# Shaping an antibody against ribosomal protein uL3c

The target is large ribosomal subunit protein uL3c (RPL3) from Bigelowiella natans. Its binding site consists mostly of loops and helices, rich in basic side chains and exposed backbone.

Target sequence: AAAARASSSALVALPGGRMIEVPHMTKDYRDVKVCSRQRKWEIREHMRDPIKMGLMGTKAGMTTYYDDEGIAHPVTVIALEAGNVVTQVKTKETDGYDAVQLAYKETRDRTIPWPERQHLRKHGNVKAMKHLKEFKIADVSEFTPGQQLKAEELFEVGDLVDVSGTSSGKGFQGSIRRWGMKRGPMSHGSKSHRQHGSIGCSATPSRVYKGLKMAGRMGNERKTVKKLPVMMVNDEEKYIVVRGSVPGKKGTIVELRPTKIVGKHC

Starting antibody Fv: VH: QVQLVQSGAEVKKPGASVKVSCKASGYTFTDYYMHWVRQAPGQGLEWMGYINPSGGYTKYNEKFKGKATMTSDTSASTAYMELSSLRSDDTAVYYCARGDLYEGYFDYWGQGTTVTVSS VL: DIVMTQSPSTLSASVGDRVTITCKASQSIDSYVAWYQQKPGKAPKLLISDASSLESGVPSRFSGSGSGTEFTLTISSLQPDDFATYFCQQYDESPYTFGQGTKLEIK

All structures and binding outcomes here are computed predictions, not laboratory measurements. Numbering is sequential along each chain. Antibody residues are labelled VH or VL, and unlabelled residues are the target's.

## Trial 1

Q: VH Leu101, in CDR-H3, rests against Arg121, Asn125, Val126 and Lys127, while VL Glu55 has no steady contact. Would VH Leu101Ile with VL Glu55Gln leave binding unaffected?

A: No, predicted binding probably drops, so the starting design stays. Isoleucine, which branches nearer the backbone, loses Arg121, a possible cause. VL Gln55 remains unengaged.

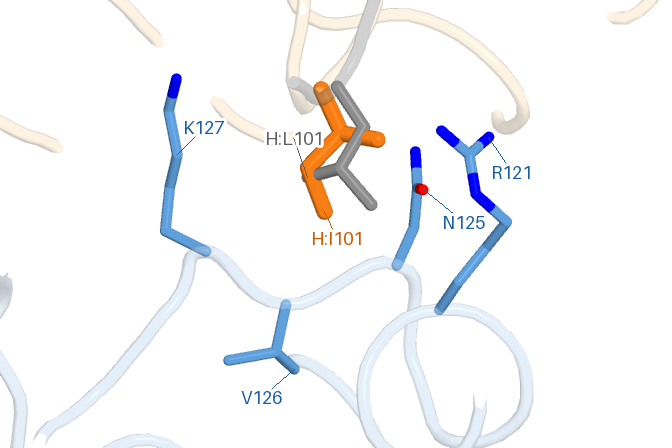
VH Leu101Ile beside Arg121, Asn125, Val126 and Lys127, with the old side chain gray, the new orange and the target's residues blue. Throughout, dashed lines are the polar contacts of just the one model drawn; the discussion ignores those that don't recur across predictions.

## Trial 2

Q: Does VH Leu101Tyr, replacing that same leucine between Arg121 and the Asn125–Lys127 loop, do anything to binding when paired with VL Glu55Gln?

A: Yes, it greatly weakens predicted binding, and the pair is dropped. Tyrosine touches only Arg121, losing the loop and a backbone hydrogen bond to Lys127. Its ring is probably too bulky here.

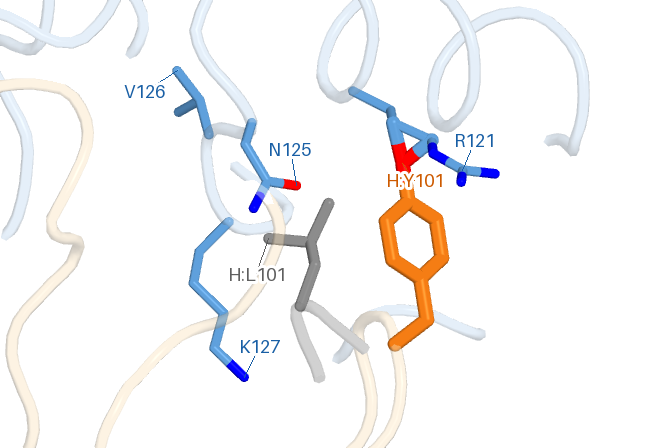
VH Leu101Tyr with Arg121, Asn125, Val126 and Lys127.

## Trial 3

Q: VH Tyr33 hydrogen-bonds to the loop that VH Leu101 touches. VH Tyr57 covers Gly83, Val85, Met129 and Gln148 and bonds to Glu106. Do VH Tyr33Gln, VH Tyr57Leu and VH Leu101Trp compromise recognition?

A: Yes, predicted recognition suffers badly, and all three are discarded. The antibody can no longer be placed reliably. Losing two rings while crowding the loop may spoil the fit, but no single swap can be blamed.

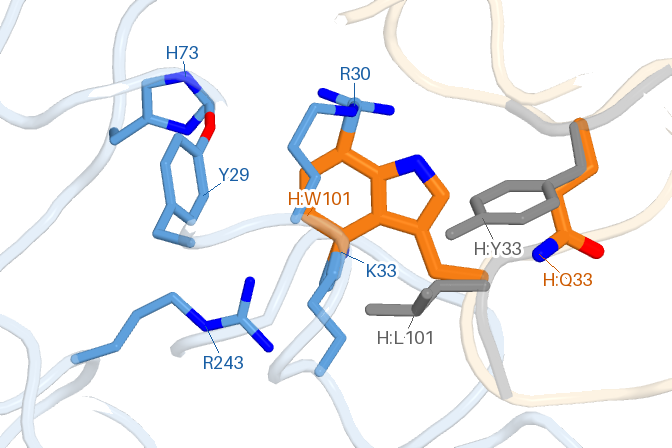
VH Leu101Trp and VH Tyr33Gln, with the earlier antibody overlaid on the new pose, near Tyr29, Arg30, Lys33, His73 and Arg243.

## Trial 4

Q: VH Ser54 grazes Gly124, Pro145 and Gly146, VH Asp100 forms a salt bridge with Arg121, and VL Glu55 lacks a partner. What should we expect from VH Ser54Thr, VH Asp100Glu and VL Glu55Gln?

A: Stronger predicted binding, making this the best design so far. Threonine settles against Gly124, glutamate keeps the bridge, and glutamine stays unengaged. VH Tyr102 also gains contacts with Val126 and Lys127. Threonine's extra methyl may improve the fit, though its contribution is not isolated.

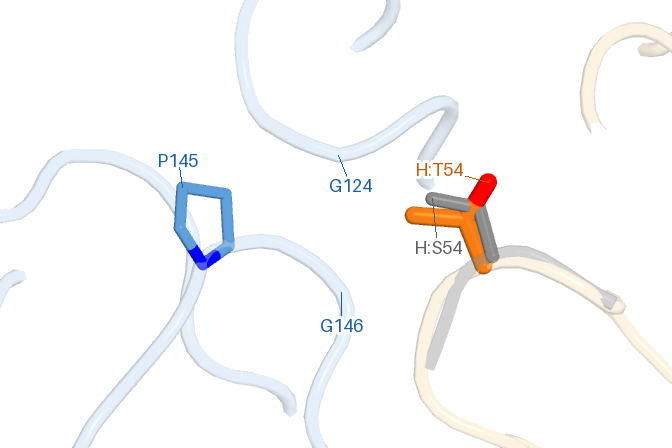
VH Ser54Thr with Gly124, Pro145 and Gly146.

## Trial 5

Q: Framework residue VH Lys65 brushes Glu236 and Lys238. VH Tyr102 lies against Asp109, Arg117, Arg121, Lys127 and Ala128 and bonds to target backbone. Would VH Lys65Arg with VH Tyr102Trp leave binding unaffected?

A: No, predicted binding rises slightly, and both swaps carry forward. Arginine bonds to the Glu236 backbone and pairs with Glu237, despite lying against positive Arg18. Tryptophan keeps only Asp109, Arg117 and Arg121, and VH Glu100 loses its bridge. Arginine's gains may outweigh these losses.

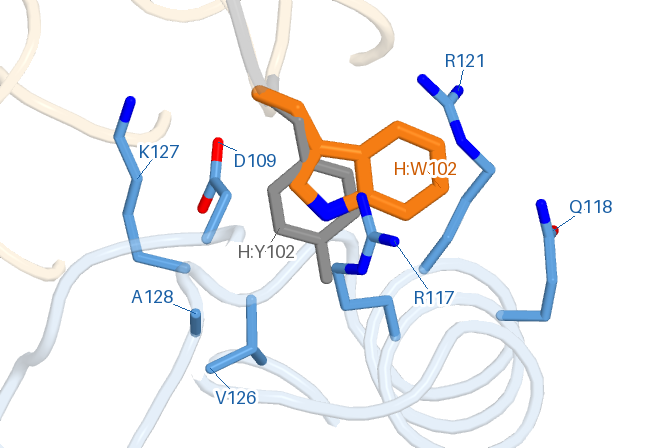
VH Tyr102Trp with Asp109, Arg117, Arg121 and Val126–Ala128.

## Trial 6

Q: VH Arg65 now holds Glu236 and Glu237. Does VH Arg65Lys alone do anything to binding?

A: Yes, it weakens modelled binding, so arginine stays. Lysine trades both partners for Lys238 while remaining near Arg18, and two VL salt bridges to Arg110 disappear. Arginine's broad guanidinium group probably engages backbone and carboxylate together better than lysine's single amine.

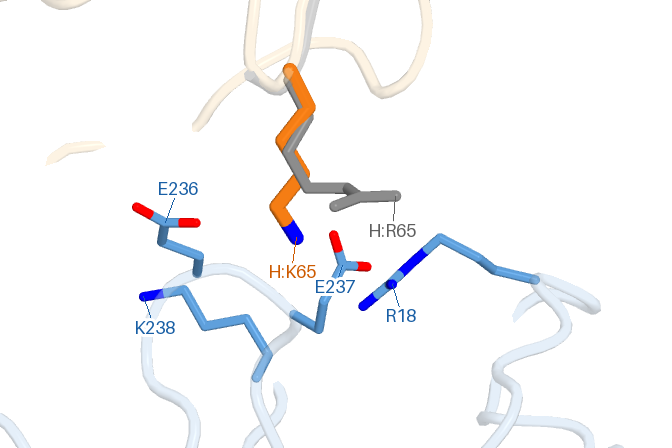
VH Arg65Lys with Arg18, Glu236, Glu237 and Lys238.

## Trial 7

Q: VH Lys59 touches Ala82 and pairs with Glu106, while VH Trp102 meets Asp109, Arg117 and Arg121. Do VH Lys59Arg and VH Trp102Tyr compromise recognition?

A: No, predicted recognition is about the same, and neither is kept. Arginine reproduces lysine's contacts, suggesting either positive side chain serves. Tyrosine regains Lys127, Ala128 and hydrogen bonds to the Arg117 and Val126 backbone, but loses Arg121.

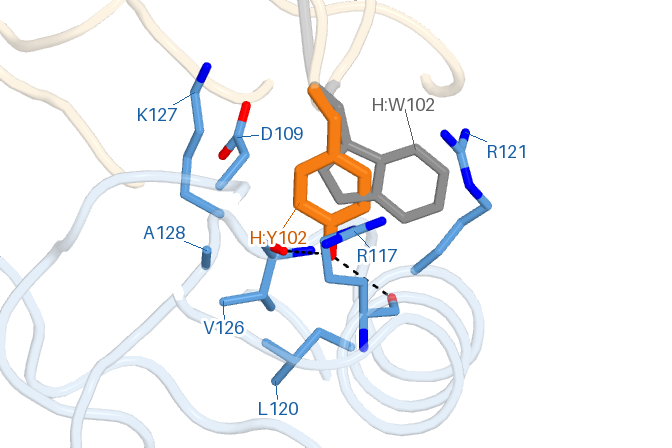
VH Trp102Tyr with Asp109, Arg117, Arg121 and Val126–Ala128.

## Trial 8

Q: VH Trp102 leans on those same three helix residues, VH Gly104 has no steady partner, and VL Ser28 grazes Arg110. What should VH Trp102Tyr, VH Gly104Ser and VL Ser28Asp do to binding?

A: Essentially nothing, by prediction, so they are set aside. Tyrosine restores its bonds, serine hydrogen-bonds to Lys127, and the aspartate's backbone bonds to Arg110. Losses may offset this: VL Asp30 releases Arg110, and VH Tyr57 no longer presses against Glu106.

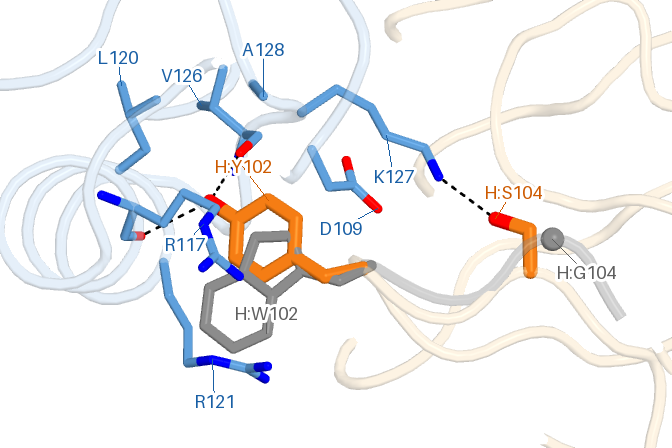
VH Trp102Tyr and VH Gly104Ser with Asp109, Arg117, Arg121 and Lys127.

## Trial 9

Q: VH Glu103 only skims Asp109 and Lys127. Would VH Glu103Ser, together with VH Trp102Tyr, VH Gly104Ser and VL Ser28Asp, leave binding unaffected?

A: Yes, computed binding is essentially unchanged, and none is adopted. VH Ser103 skims Asp109, and the other three repeat their bonds from trial 8. The Arg121 bridge returns while VH Glu62 loses one to Arg18, possibly an even trade.

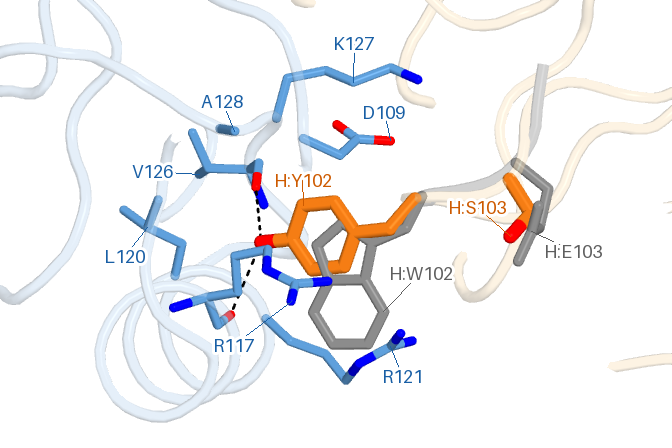
VH Trp102Tyr and VH Glu103Ser with Asp109, Arg117, Arg121 and Lys127.

## Trial 10

Q: With VH Trp102 still against Asp109, Arg117 and Arg121 and VH Gly104 still free, do VH Trp102Tyr and VH Gly104Ser do anything by themselves?

A: Not really: the pair is predicted to be neutral and is not kept. Both form their hydrogen bonds again, while the VH Tyr57 packing against Glu106 and the VH Glu62 bridge are lost. Exposed hydrogen bonds may add little because they replace bonds to water.

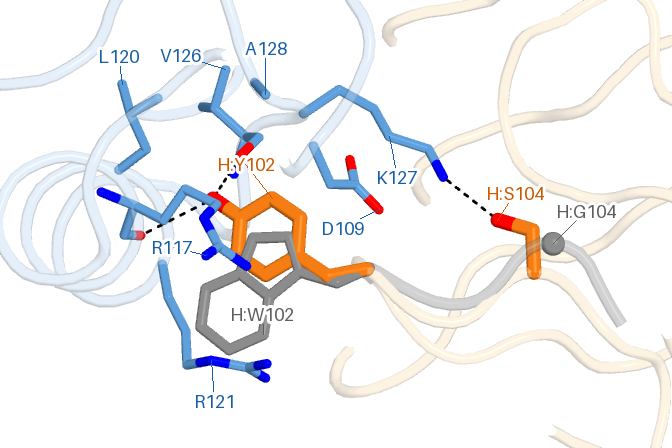
VH Trp102Tyr and VH Gly104Ser near Arg117, Val126 and Lys127.

## Trial 11

Q: VH Thr58, in CDR-H2, bonds through its backbone to Gln148. Does VH Thr58Glu, joined by VH Trp102Tyr, VH Gly104Ser and VL Ser28Asp, compromise recognition?

A: No, predicted recognition improves slightly, and all four enter the best design so far. Glutamate merely brushes Gln148, while the others bond as before. Only VH Thr58Glu separates this from trial 8, yet its contacts do not explain the gain. Longer-range attraction to the basic target is one possibility.

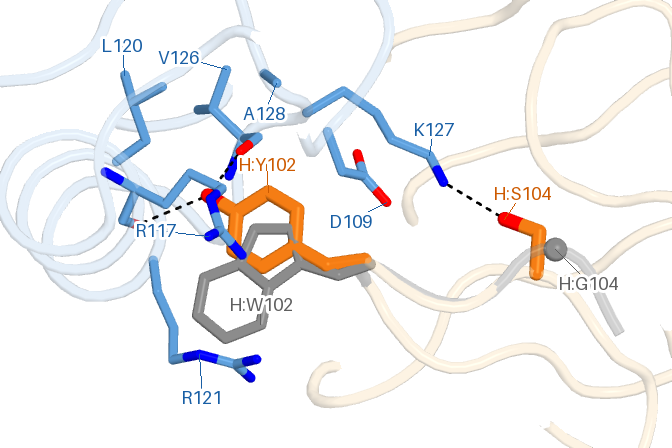
VH Trp102Tyr and VH Gly104Ser with Asp109, Arg117 and Val126–Ala128.

## Trial 12

Q: VH Glu103 now grazes only Asp109. What should we expect from VH Glu103Ser alone?

A: No real change in predicted binding, so glutamate stays. Serine grazes the same residue, suggesting a peripheral position. VH Glu100 regains its Arg121 bridge without evident benefit.

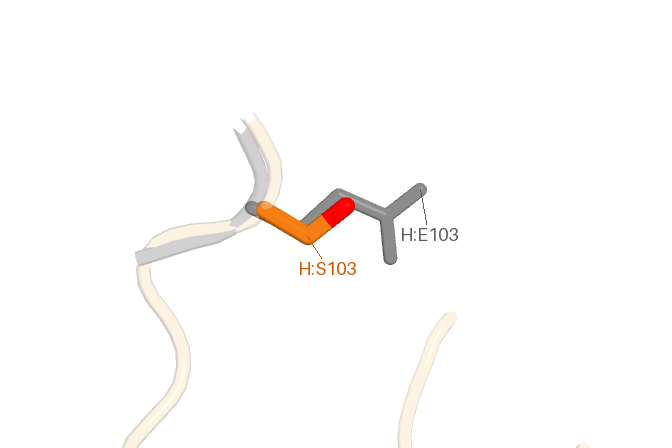
VH Glu103Ser, with no target residue near enough to draw.

## Trial 13

Q: VH Tyr50 hydrogen-bonds to Glu106 and lies against Lys127. Would VH Tyr50Lys leave binding unaffected?

A: Yes, modelled binding is about the same, and tyrosine stays. Lysine forms a salt bridge with Glu106, but repulsion from Lys127 and looser packing by VH Tyr33 and VH Tyr57 may cancel the gain.

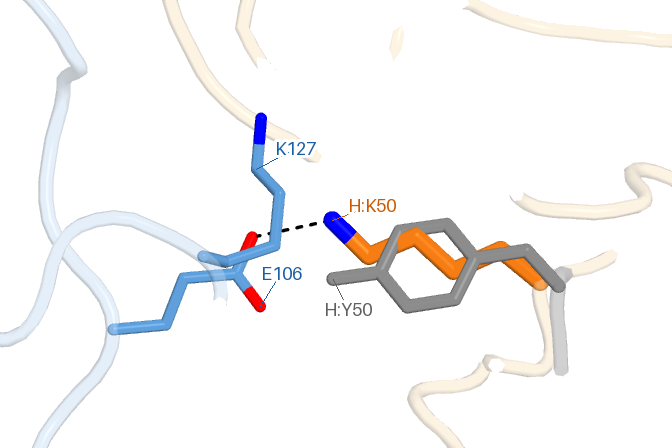
VH Tyr50Lys with Glu106 and Lys127.

## Trial 14

Q: VH Glu103 skims Asp109, and VH Ser104 bonds to Lys127. Do VH Glu103Thr and VH Ser104Gly do anything to binding?

A: Yes, they slightly weaken predicted binding and are dropped. Threonine still skims Asp109, but glycine has no hydroxyl for Lys127, and VL Asp28 loses its bond to Arg110. These losses may be responsible, though neither swap is tested alone.

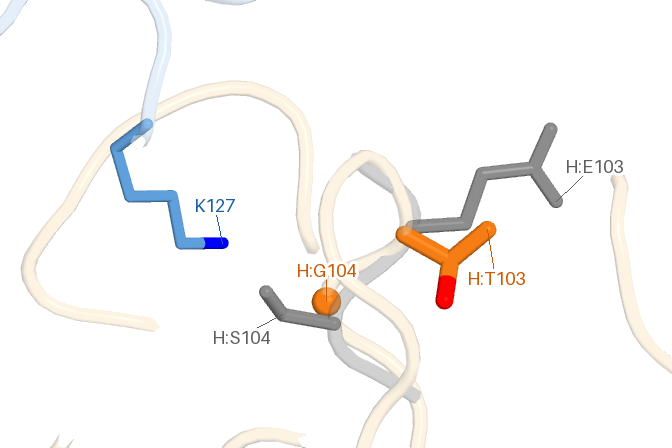
VH Glu103Thr and VH Ser104Gly with Lys127.

## Trial 15

Q: VH Arg65 holds Glu236 and Glu237, VH Ser104 bonds to Lys127, and VL Asp28 to Arg110. Do VH Arg65Lys, VH Ser104Gly and VL Asp28Ser compromise recognition?

A: Yes, predicted recognition worsens, and none is kept. All those bonds vanish, and lysine sits near like-charged Arg18. Trial 6 suggests that losing arginine accounts for at least part of the decline.

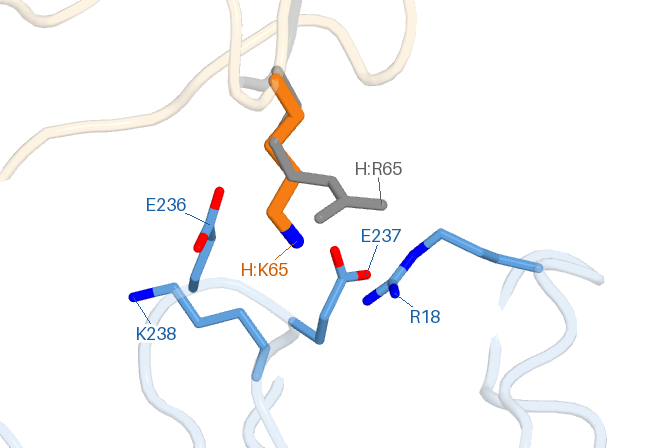
VH Arg65Lys near Arg18 and Glu236–Lys238.

## What the target wants

The overall best design comes from trial 11 and is predicted to bind far better than the start, with a confidently modelled interface. It carries VH Ser54Thr, VH Thr58Glu, VH Lys65Arg, VH Asp100Glu, VH Gly104Ser, VL Ser28Asp and VL Glu55Gln.

Final design: VH: QVQLVQSGAEVKKPGASVKVSCKASGYTFTDYYMHWVRQAPGQGLEWMGYINPTGGYEKYNEKFRGKATMTSDTSASTAYMELSSLRSDDTAVYYCARGELYESYFDYWGQGTTVTVSS VL: DIVMTQSPSTLSASVGDRVTITCKASQDIDSYVAWYQQKPGKAPKLLISDASSLQSGVPSRFSGSGSGTEFTLTISSLQPDDFATYFCQQYDESPYTFGQGTKLEIK

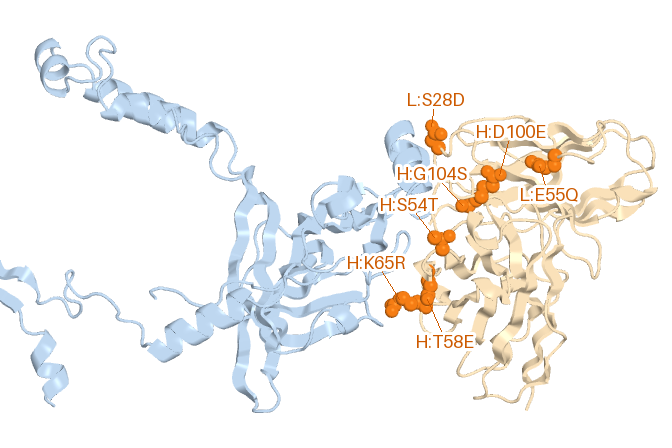
The final complex, with the target pale blue, the antibody pale orange and side chains changed from the start as orange spheres.

The predictions favor a close grip on the Gly124–Ala128 loop, carried by VH Tyr33, VH Asn52, leucine at VH 101 and an aromatic ring at VH 102. Alongside, VH Tyr57 covers the Val85 and Met129 patch, a positive side chain at VH 59 meets Glu106, and acidic VL residues face Arg108 and Arg110. Arginine at VH 65 has the clearest individual support, and glutamate at VH 58 seems to help slightly. Small hydroxyl side chains at VH 54 and VH 104 fit, though their gains come only alongside other swaps.

VH 103 tolerates serine, and VH 50 tolerates lysine. The predictions argue against lysine at VH 65, against large rings and probably isoleucine at VH 101, and against replacing VH Tyr33, VH Tyr57 and VH Leu101 together.